The target was an immunity protein from Photorhabdus, possibly a single domain of it. Its binding site combined an exposed hydrophobic loop with neighboring strands and more polar loops. All structures and binding changes described here were computational predictions, not experimental observations.

Target sequence: MTDITKLVQYLGETAEALVGNGEIPKGIFKFHFEGDESFNCELEKGITLVFDSESRRLNSIQLILIDIHGDYDEYNGDLPPPFLPSMDKATVRAEYGEPTATKDMIKAPVIGVIGGYDSYINRIKFYPNVEVIFIYDAYYRVRALTFNSI

Starting 91-residue minibinder: MKKTARIPDLKIIIDIDEQKVSFRNDGFKELSYEEIKKAIEDLKEDEDYEEKEKQFSIDILELALKVIEKEPNISVSELQKKADEIFNKVN

The two are predicted to dock like this:
């Protein structure tokens, strides 16, 4: 079972160091186009590690909690404290207060609704010096949870 | 043959052979070639939608039309880049 809290502690480490220490398997990195600003790997279903192409440091950990694209890639494991198994925008804001940054839902005619997010920089218990982003679906459910280095 | 792009909340599927575009987010919508053209015309004449949201929809629909008509062999990487550029303009 993947320890999400431990993964977040790897923010800032290079891909080479994480492979060399046995923290992530080698050979799981996806094809990377020349000029891309990042490269990534899927550590397990619904968990993506994103590295900066230039520094090669882990700068983002992304959890897919609700599969809105039909790719069947949801993370099905437990969430660490303080996160709840099912969260929505109202619950997030009630627990953590006014976000550091936010983006509203986009209601695009013909195409449909594109959800927004709430970002909390250095505001989430157990994740000091981390940006935690709650990404919503059209019903304001948290569909993805992202941990970024600051 | 189908070409796919994703922006954070939206999967865009362009079916070259059937000349259709599909959008998947919390639902599913599909437009034929003629419906794409009609939607673009209607949006350009519409005065009720917010300009940013209207223009985002127009840009995505025009991208789909361009791929169907002129660039059916566009790479997945290039299609994804173009979709990202449109999303970043509204964001």
């Amino acid at each position: 079972m993947t320890d999400i809290t431990k993964l977040v502690q790897y923010l800032g480490e290079t891909a080479e160091a994480l492979v060399g220490n046995g923290e992530i398997p080698k050979g799981i990195f996806k094809f990377h186009f020349e000029g891309d600003e990042s490269f990534n790997c899927e550590l397990e279903k619904g968990i993506t590690l994103v590295f900066d192409s230039e520094s090669r440091r882990l700068n983002s950990i992304q959890l897919i909690l609700i599969d809105i694209h039909g790719d069947y890639d949801e993370y099905n494991g437990d969430l660490p404290p303080p996160f709840l198994p099912s969260m929505d925008k109202a619950t997030v804001r009630a627990e953590y207060g006014e976000p550091t940054a936010t983006k509203d839902m986009i209601k695009a005619p013909v195409i449909g609704v594109i959800g927004g997010y709430d970002s909390y920089i250095n505001r989430i218990k157990f994740y000091p010096n981390v940006e935690v982003i709650f990404i919503y679906d059209a019903y304001y459910r948290v569909r993805a949870l992202t941990f970024n280095s600051i | 043959m189908k070409k796919t792009a994703r922006i954070p909340d939206l999967k865009i599927i362009i079916d070259i052979d059937e000349q259709k575009v599909s959008f998947r987010n919390d639902g599913f919508k599909e437009l034929s070639y003629e419906e794409i053209k009609k939607a673009i015309e209607d949006l350009k004449e519409d005065e009720d939608y917010e300009e940013k949201e209207k223009q985002f929809s127009i840009d995505i629909l025009e991208l789909a039309l361009k791929v169907i008509e002129k660039e059916p062999n566009i790479s997945v990487s290039e299609l994804q880049k173009k979709a990202d550029e449109i999303f970043n303009k509204v964001n």

At the start, the binder's helices and strands gathered around target loop residues P109, V110 and I111, while binder positions 6 to 11 ran past target H69, D71 and R143. Below, residues belong to the binder unless marked as the target's.

## Mutant 1: position 43

This mutant changed L to H at position 43; predicted binding was diminished. L43, in helix 1, had rested against target P109 and V110. With histidine the binder could not be placed reliably, suggesting that a polar ring suited this nonpolar patch poorly.

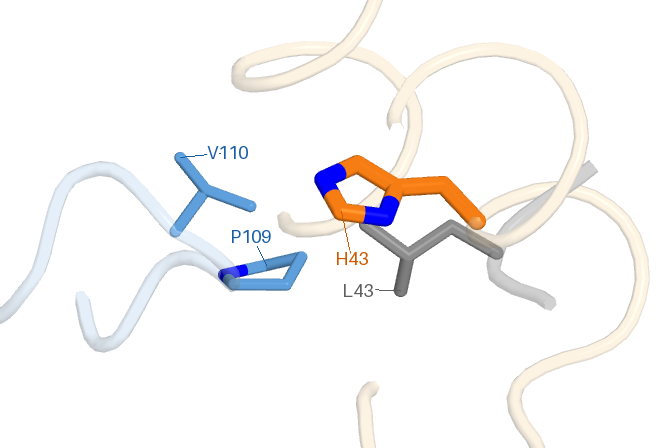
L to H at position 43 beside target P109 and V110, with the old side chain gray, the new one orange and target residues blue. Only one of the repeated predictions is pictured each time, with dashes for its possible hydrogen bonds; the text goes by what most predictions agree on, which may be fewer bonds.

## Mutant 2: positions 6, 28, 84 and 87

The computed binding call for R to E at position 6, F to V at 28, D to Q at 84 and F to L at 87 was a gain. Position 6 gave up its salt bridge to target D71, and R24 formed one instead. Positions 28 and 84 still made no lasting contact, and 87 still only grazed target I106 and I114. No single substitution could be credited, and all four entered the working design.

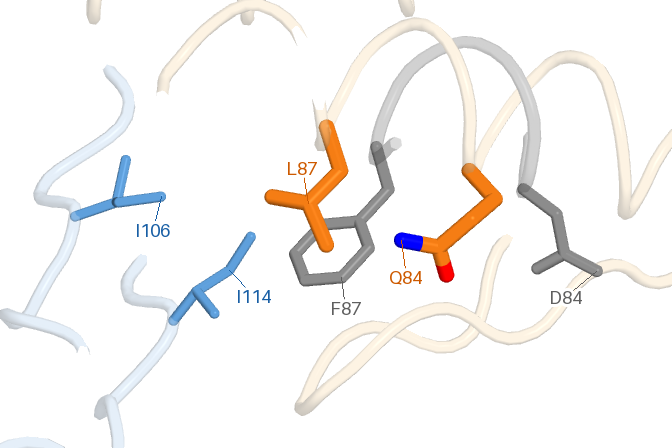
F to L at position 87 and D to Q at 84, with target I106 and I114.

## Mutant 3: positions 24 and 26

All told, the variant with R to I at position 24 and D to G at 26 was predicted to bind more weakly. It lost R24's salt bridge to target D71 and hydrogen bonds with target H69, along with D26's backbone hydrogen bond to target I68. Either substitution could have been responsible.

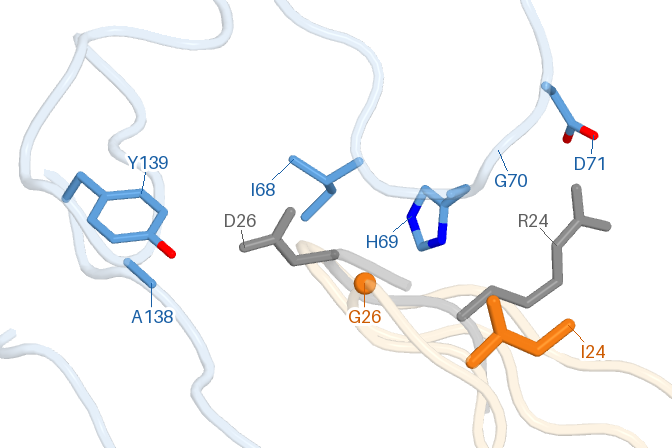
R to I at position 24 and D to G at 26, with target I68, H69 and D71.

## Mutant 4: position 26

This mutant carried D to G at position 26 alone; modelled binding was diminished. The backbone hydrogen bond to target I68 survived, so the contacts did not explain the loss. Glycine may have made the binder's loop too flexible.

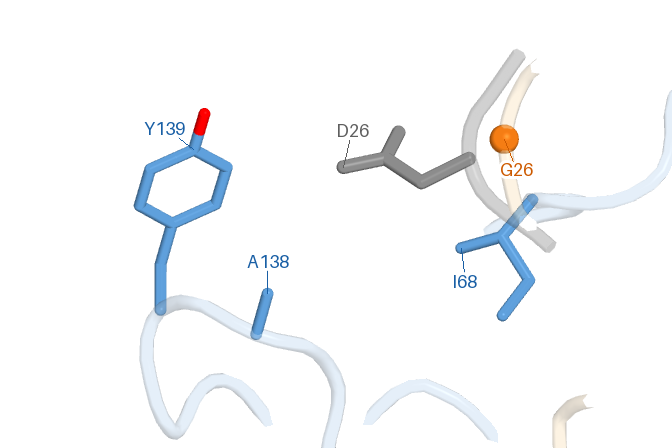
D to G at position 26, with target I68, A138 and Y139.

## Mutant 5: position 57

The binding prediction for S to D at position 57 was a large loss. S57, in helix 2, had hydrogen-bonded to the backbone of target P109. Aspartate bonded to the backbone of target V110 and I111 instead, but burying a charge against this hydrophobic loop probably cost more than those bonds returned.

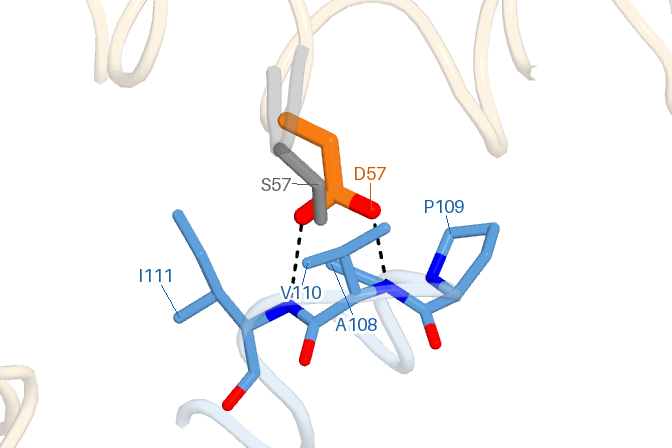
S to D at position 57, with target A108 through I111.

## Mutant 6: positions 29, 49, 57 and 90

Overall, the variant with K to Y at position 29, Y to Q at 49, S to A at 57 and V to R at 90 was expected to bind far more weakly. Y49 and S57 had held target P109, and V90 had met target I106. No dependable binding arrangement emerged, leaving the cause unresolved.

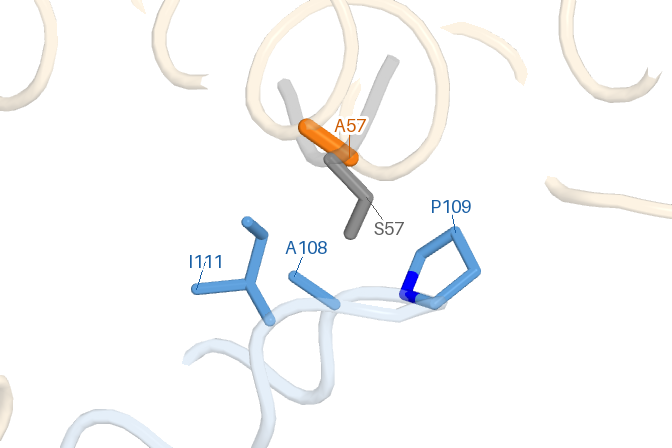
S to A at position 57, with target A108, P109 and I111.

## Mutant 7: positions 23, 24, 57 and 90

This mutant combined F to I at position 23, R to H at 24, S to F at 57 and V to M at 90; predicted binding was greatly diminished. The old residues had touched target H69, D71, I106, P109 and I111, but the mutant's placement was uncertain. Phenylalanine at 57 may have crowded the target loop, though its effect was not isolated.

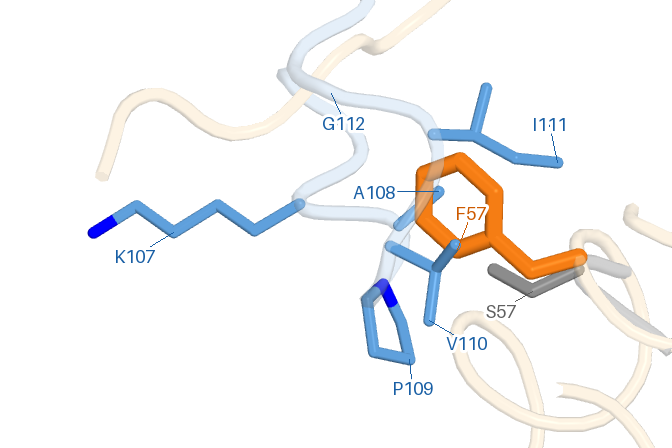
S to F at position 57, overlaid on the earlier design's pose, with target K107 through G112.

## Mutant 8: position 23

The computed call for F to Y at position 23 was a loss of binding. Both rings lay against target I111, but R24's salt bridge to target D71 disappeared. The added hydroxyl may have been unwelcome in these nonpolar surroundings.

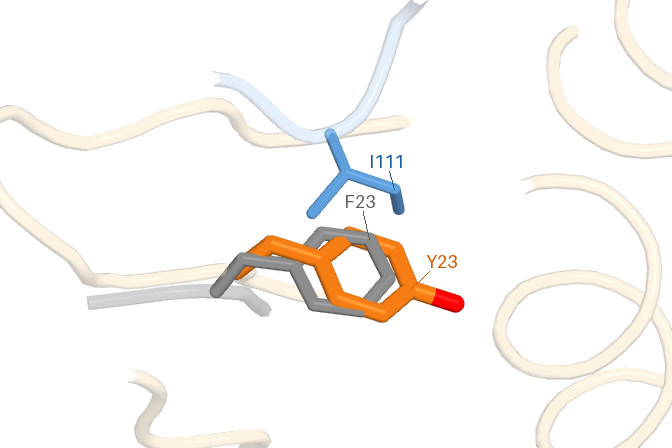
F to Y at position 23, with target I111.

## Mutant 9: position 8

All told, the variant with P to L at position 8 was predicted to bind far more strongly. In this binder loop, proline had only brushed target I114, whereas leucine settled against target I114, G116 and Y117. Nonpolar contact with that patch, release from proline's backbone constraint, or both could explain the gain. This became the working design.

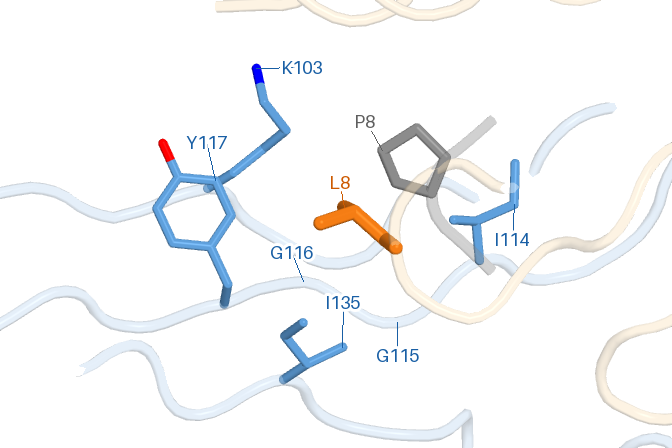
P to L at position 8, with target I114, G116 and Y117.

## Mutant 10: position 23

This mutant changed F to T at position 23; modelled binding was diminished. Threonine still touched target I111 and added a hydrogen bond to its backbone, which apparently could not replace phenylalanine's broad nonpolar face.

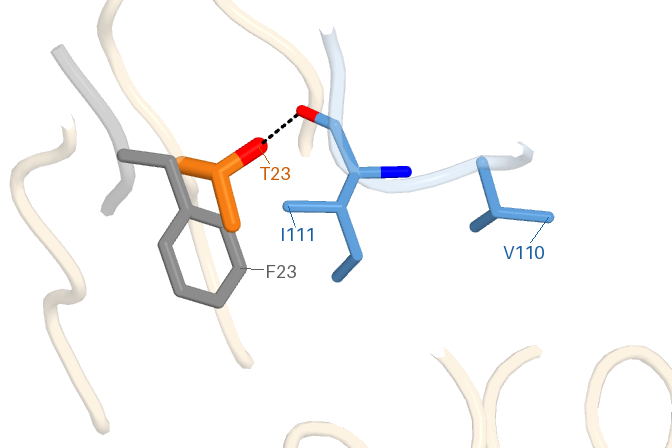
F to T at position 23, with target V110 and I111.

## Mutant 11: positions 8, 9, 24 and 43

The binding prediction for L to M at position 8, D to T at 9, R to E at 24 and L to F at 43 was a large loss. Most contacts persisted, so they offered little explanation. Removing the negative charge beside target R143 or adding bulk against target P109 and V110 may have contributed.

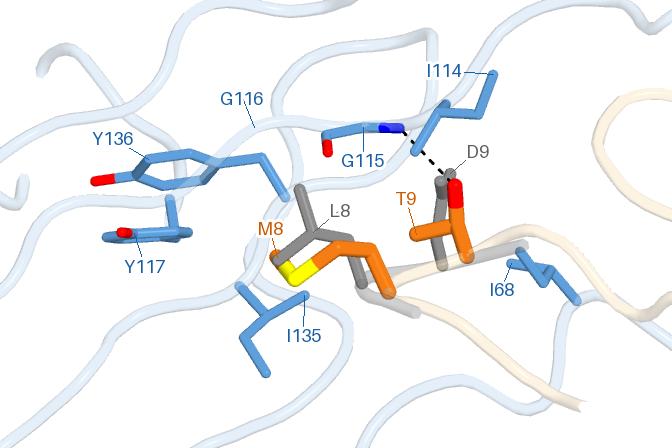
L to M at position 8 and D to T at 9, with target I68, I114, Y117 and I135.

## Mutant 12: positions 6 and 23

On balance, the variant with E to D at position 6 and F to H at 23 was expected to bind more weakly. In the working design, E6 had come to touch target H69 and form a salt bridge with target R143; the shorter aspartate did neither. H23 added hydrogen bonds to the backbone of target V110 and I111, but polarity there may again have been costly.

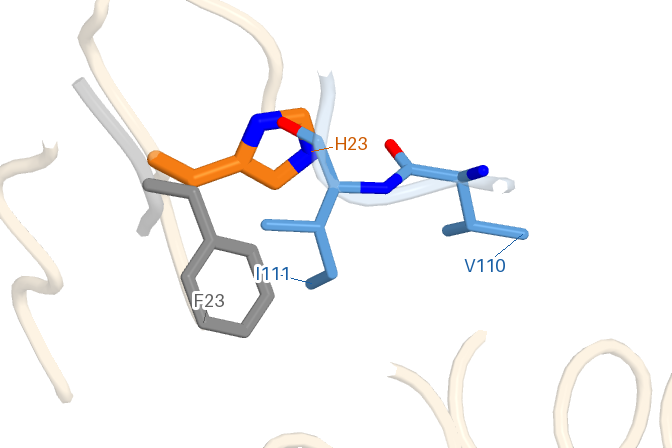
F to H at position 23, with target V110 and I111.

## Mutant 13: position 43

This mutant changed L to Y at position 43; predicted binding was diminished. Tyrosine kept the contacts with target P109 and V110, but A39 lost touch with target V110, as it had in the mutant containing F43. Rings seemed to fit here less well than leucine.

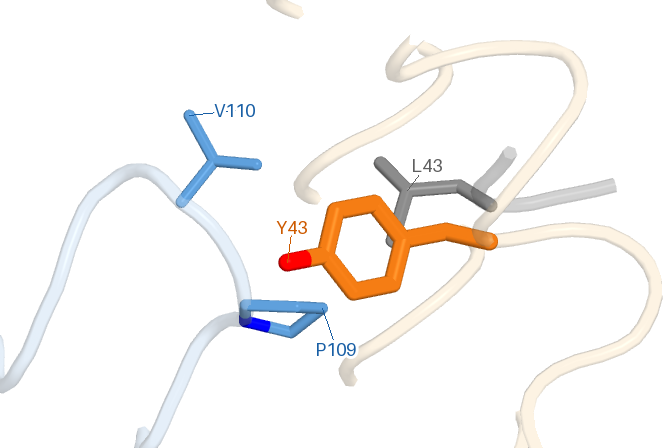
L to Y at position 43, with target P109 and V110.

## Mutant 14: positions 9, 23, 54 and 75

The computed binding call for D to Y at position 9, F to W at 23, K to V at 54 and S to Y at 75 was a loss. Y9 left aspartate's place by target G115 and R143 for a surface around target I64, Y72 and I135. W23 met target V110 and I111, while L10 lost target I111. Positions 54 and 75 stayed peripheral, making the other two likelier causes.

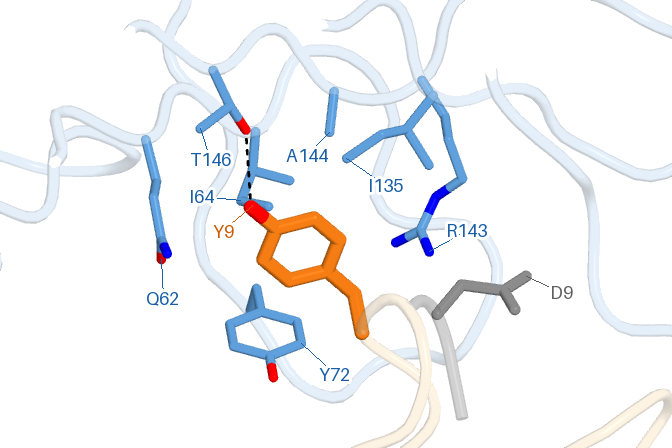
D to Y at position 9, with the old binder overlaid on the new pose, beside target I64, Y72, I135 and R143.

## Mutant 15: positions 8 and 24

All told, the variant with L to A at position 8 and R to I at 24 was predicted to bind more strongly. A8 retained only the contact with target Y117, suggesting that leucine's bulk was dispensable. I24 sat against target H69, which arginine by then only skimmed. Neither substitution was tested alone, and both entered the working design.

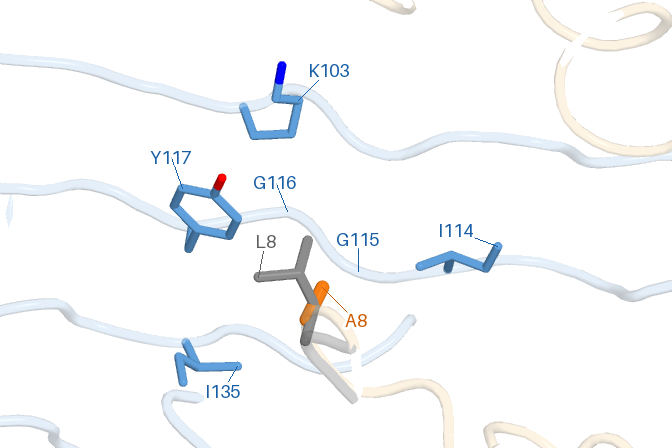
L to A at position 8, with target I114, G116 and Y117.

## Mutant 16: position 77

This mutant changed S to N at position 77; modelled binding was roughly preserved. Asparagine, in helix 3, still touched target D36 but lost serine's contact and hydrogen bond with target E37, which apparently mattered little. The working design kept serine.

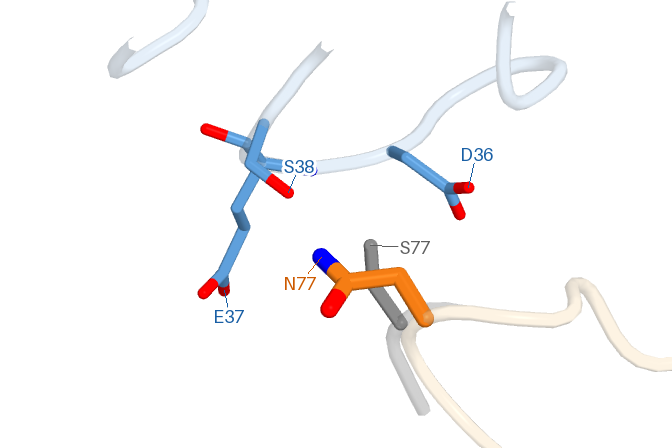
S to N at position 77, with target D36, E37 and S38.

## The final design and what the predictions favored

Mutant 15 was best overall, with a confidently modelled interface and far better predicted binding than the start. It carried R to E at position 6, P to A at 8, R to I at 24, F to V at 28, D to Q at 84 and F to L at 87.

Final sequence: MKKTAEIADLKIIIDIDEQKVSFINDGVKELSYEEIKKAIEDLKEDEDYEEKEKQFSIDILELALKVIEKEPNISVSELQKKAQEILNKVN

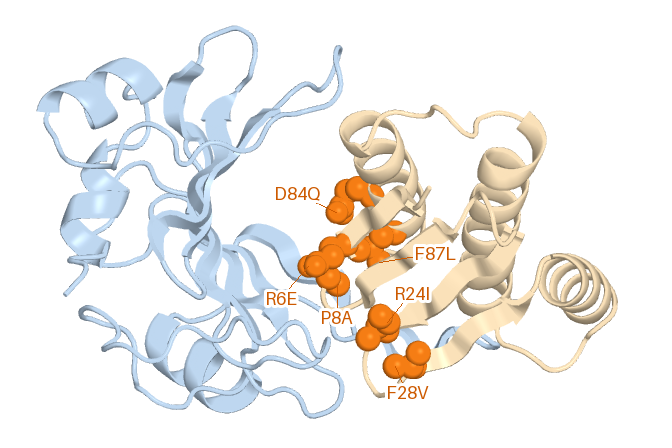
The final complex, with the target pale blue, the binder pale orange and side chains that differ from the start as orange spheres.

The predictions favored a close nonpolar fit around target P109, V110 and I111: phenylalanine at 23, leucine at 43 and a small, neutral serine at 57, supported by L10, Y49, F56 and I60. Alongside, they favored leucine or alanine over proline at 8 against target Y117, and aspartate over glycine at 26. Aspartate at 9 beside target R143 and isoleucine at 24 against target H69 were supported only by combined substitutions, and I24 also appeared in a mutant that fared worse.

The changes to avoid, on these predictions, were polar groups at 23, rings at 43, and negative charge or probably bulk at 57. Extra hydrogen bonds to the target's hydrophobic loop did not appear to make up for disturbing the nonpolar fit around it.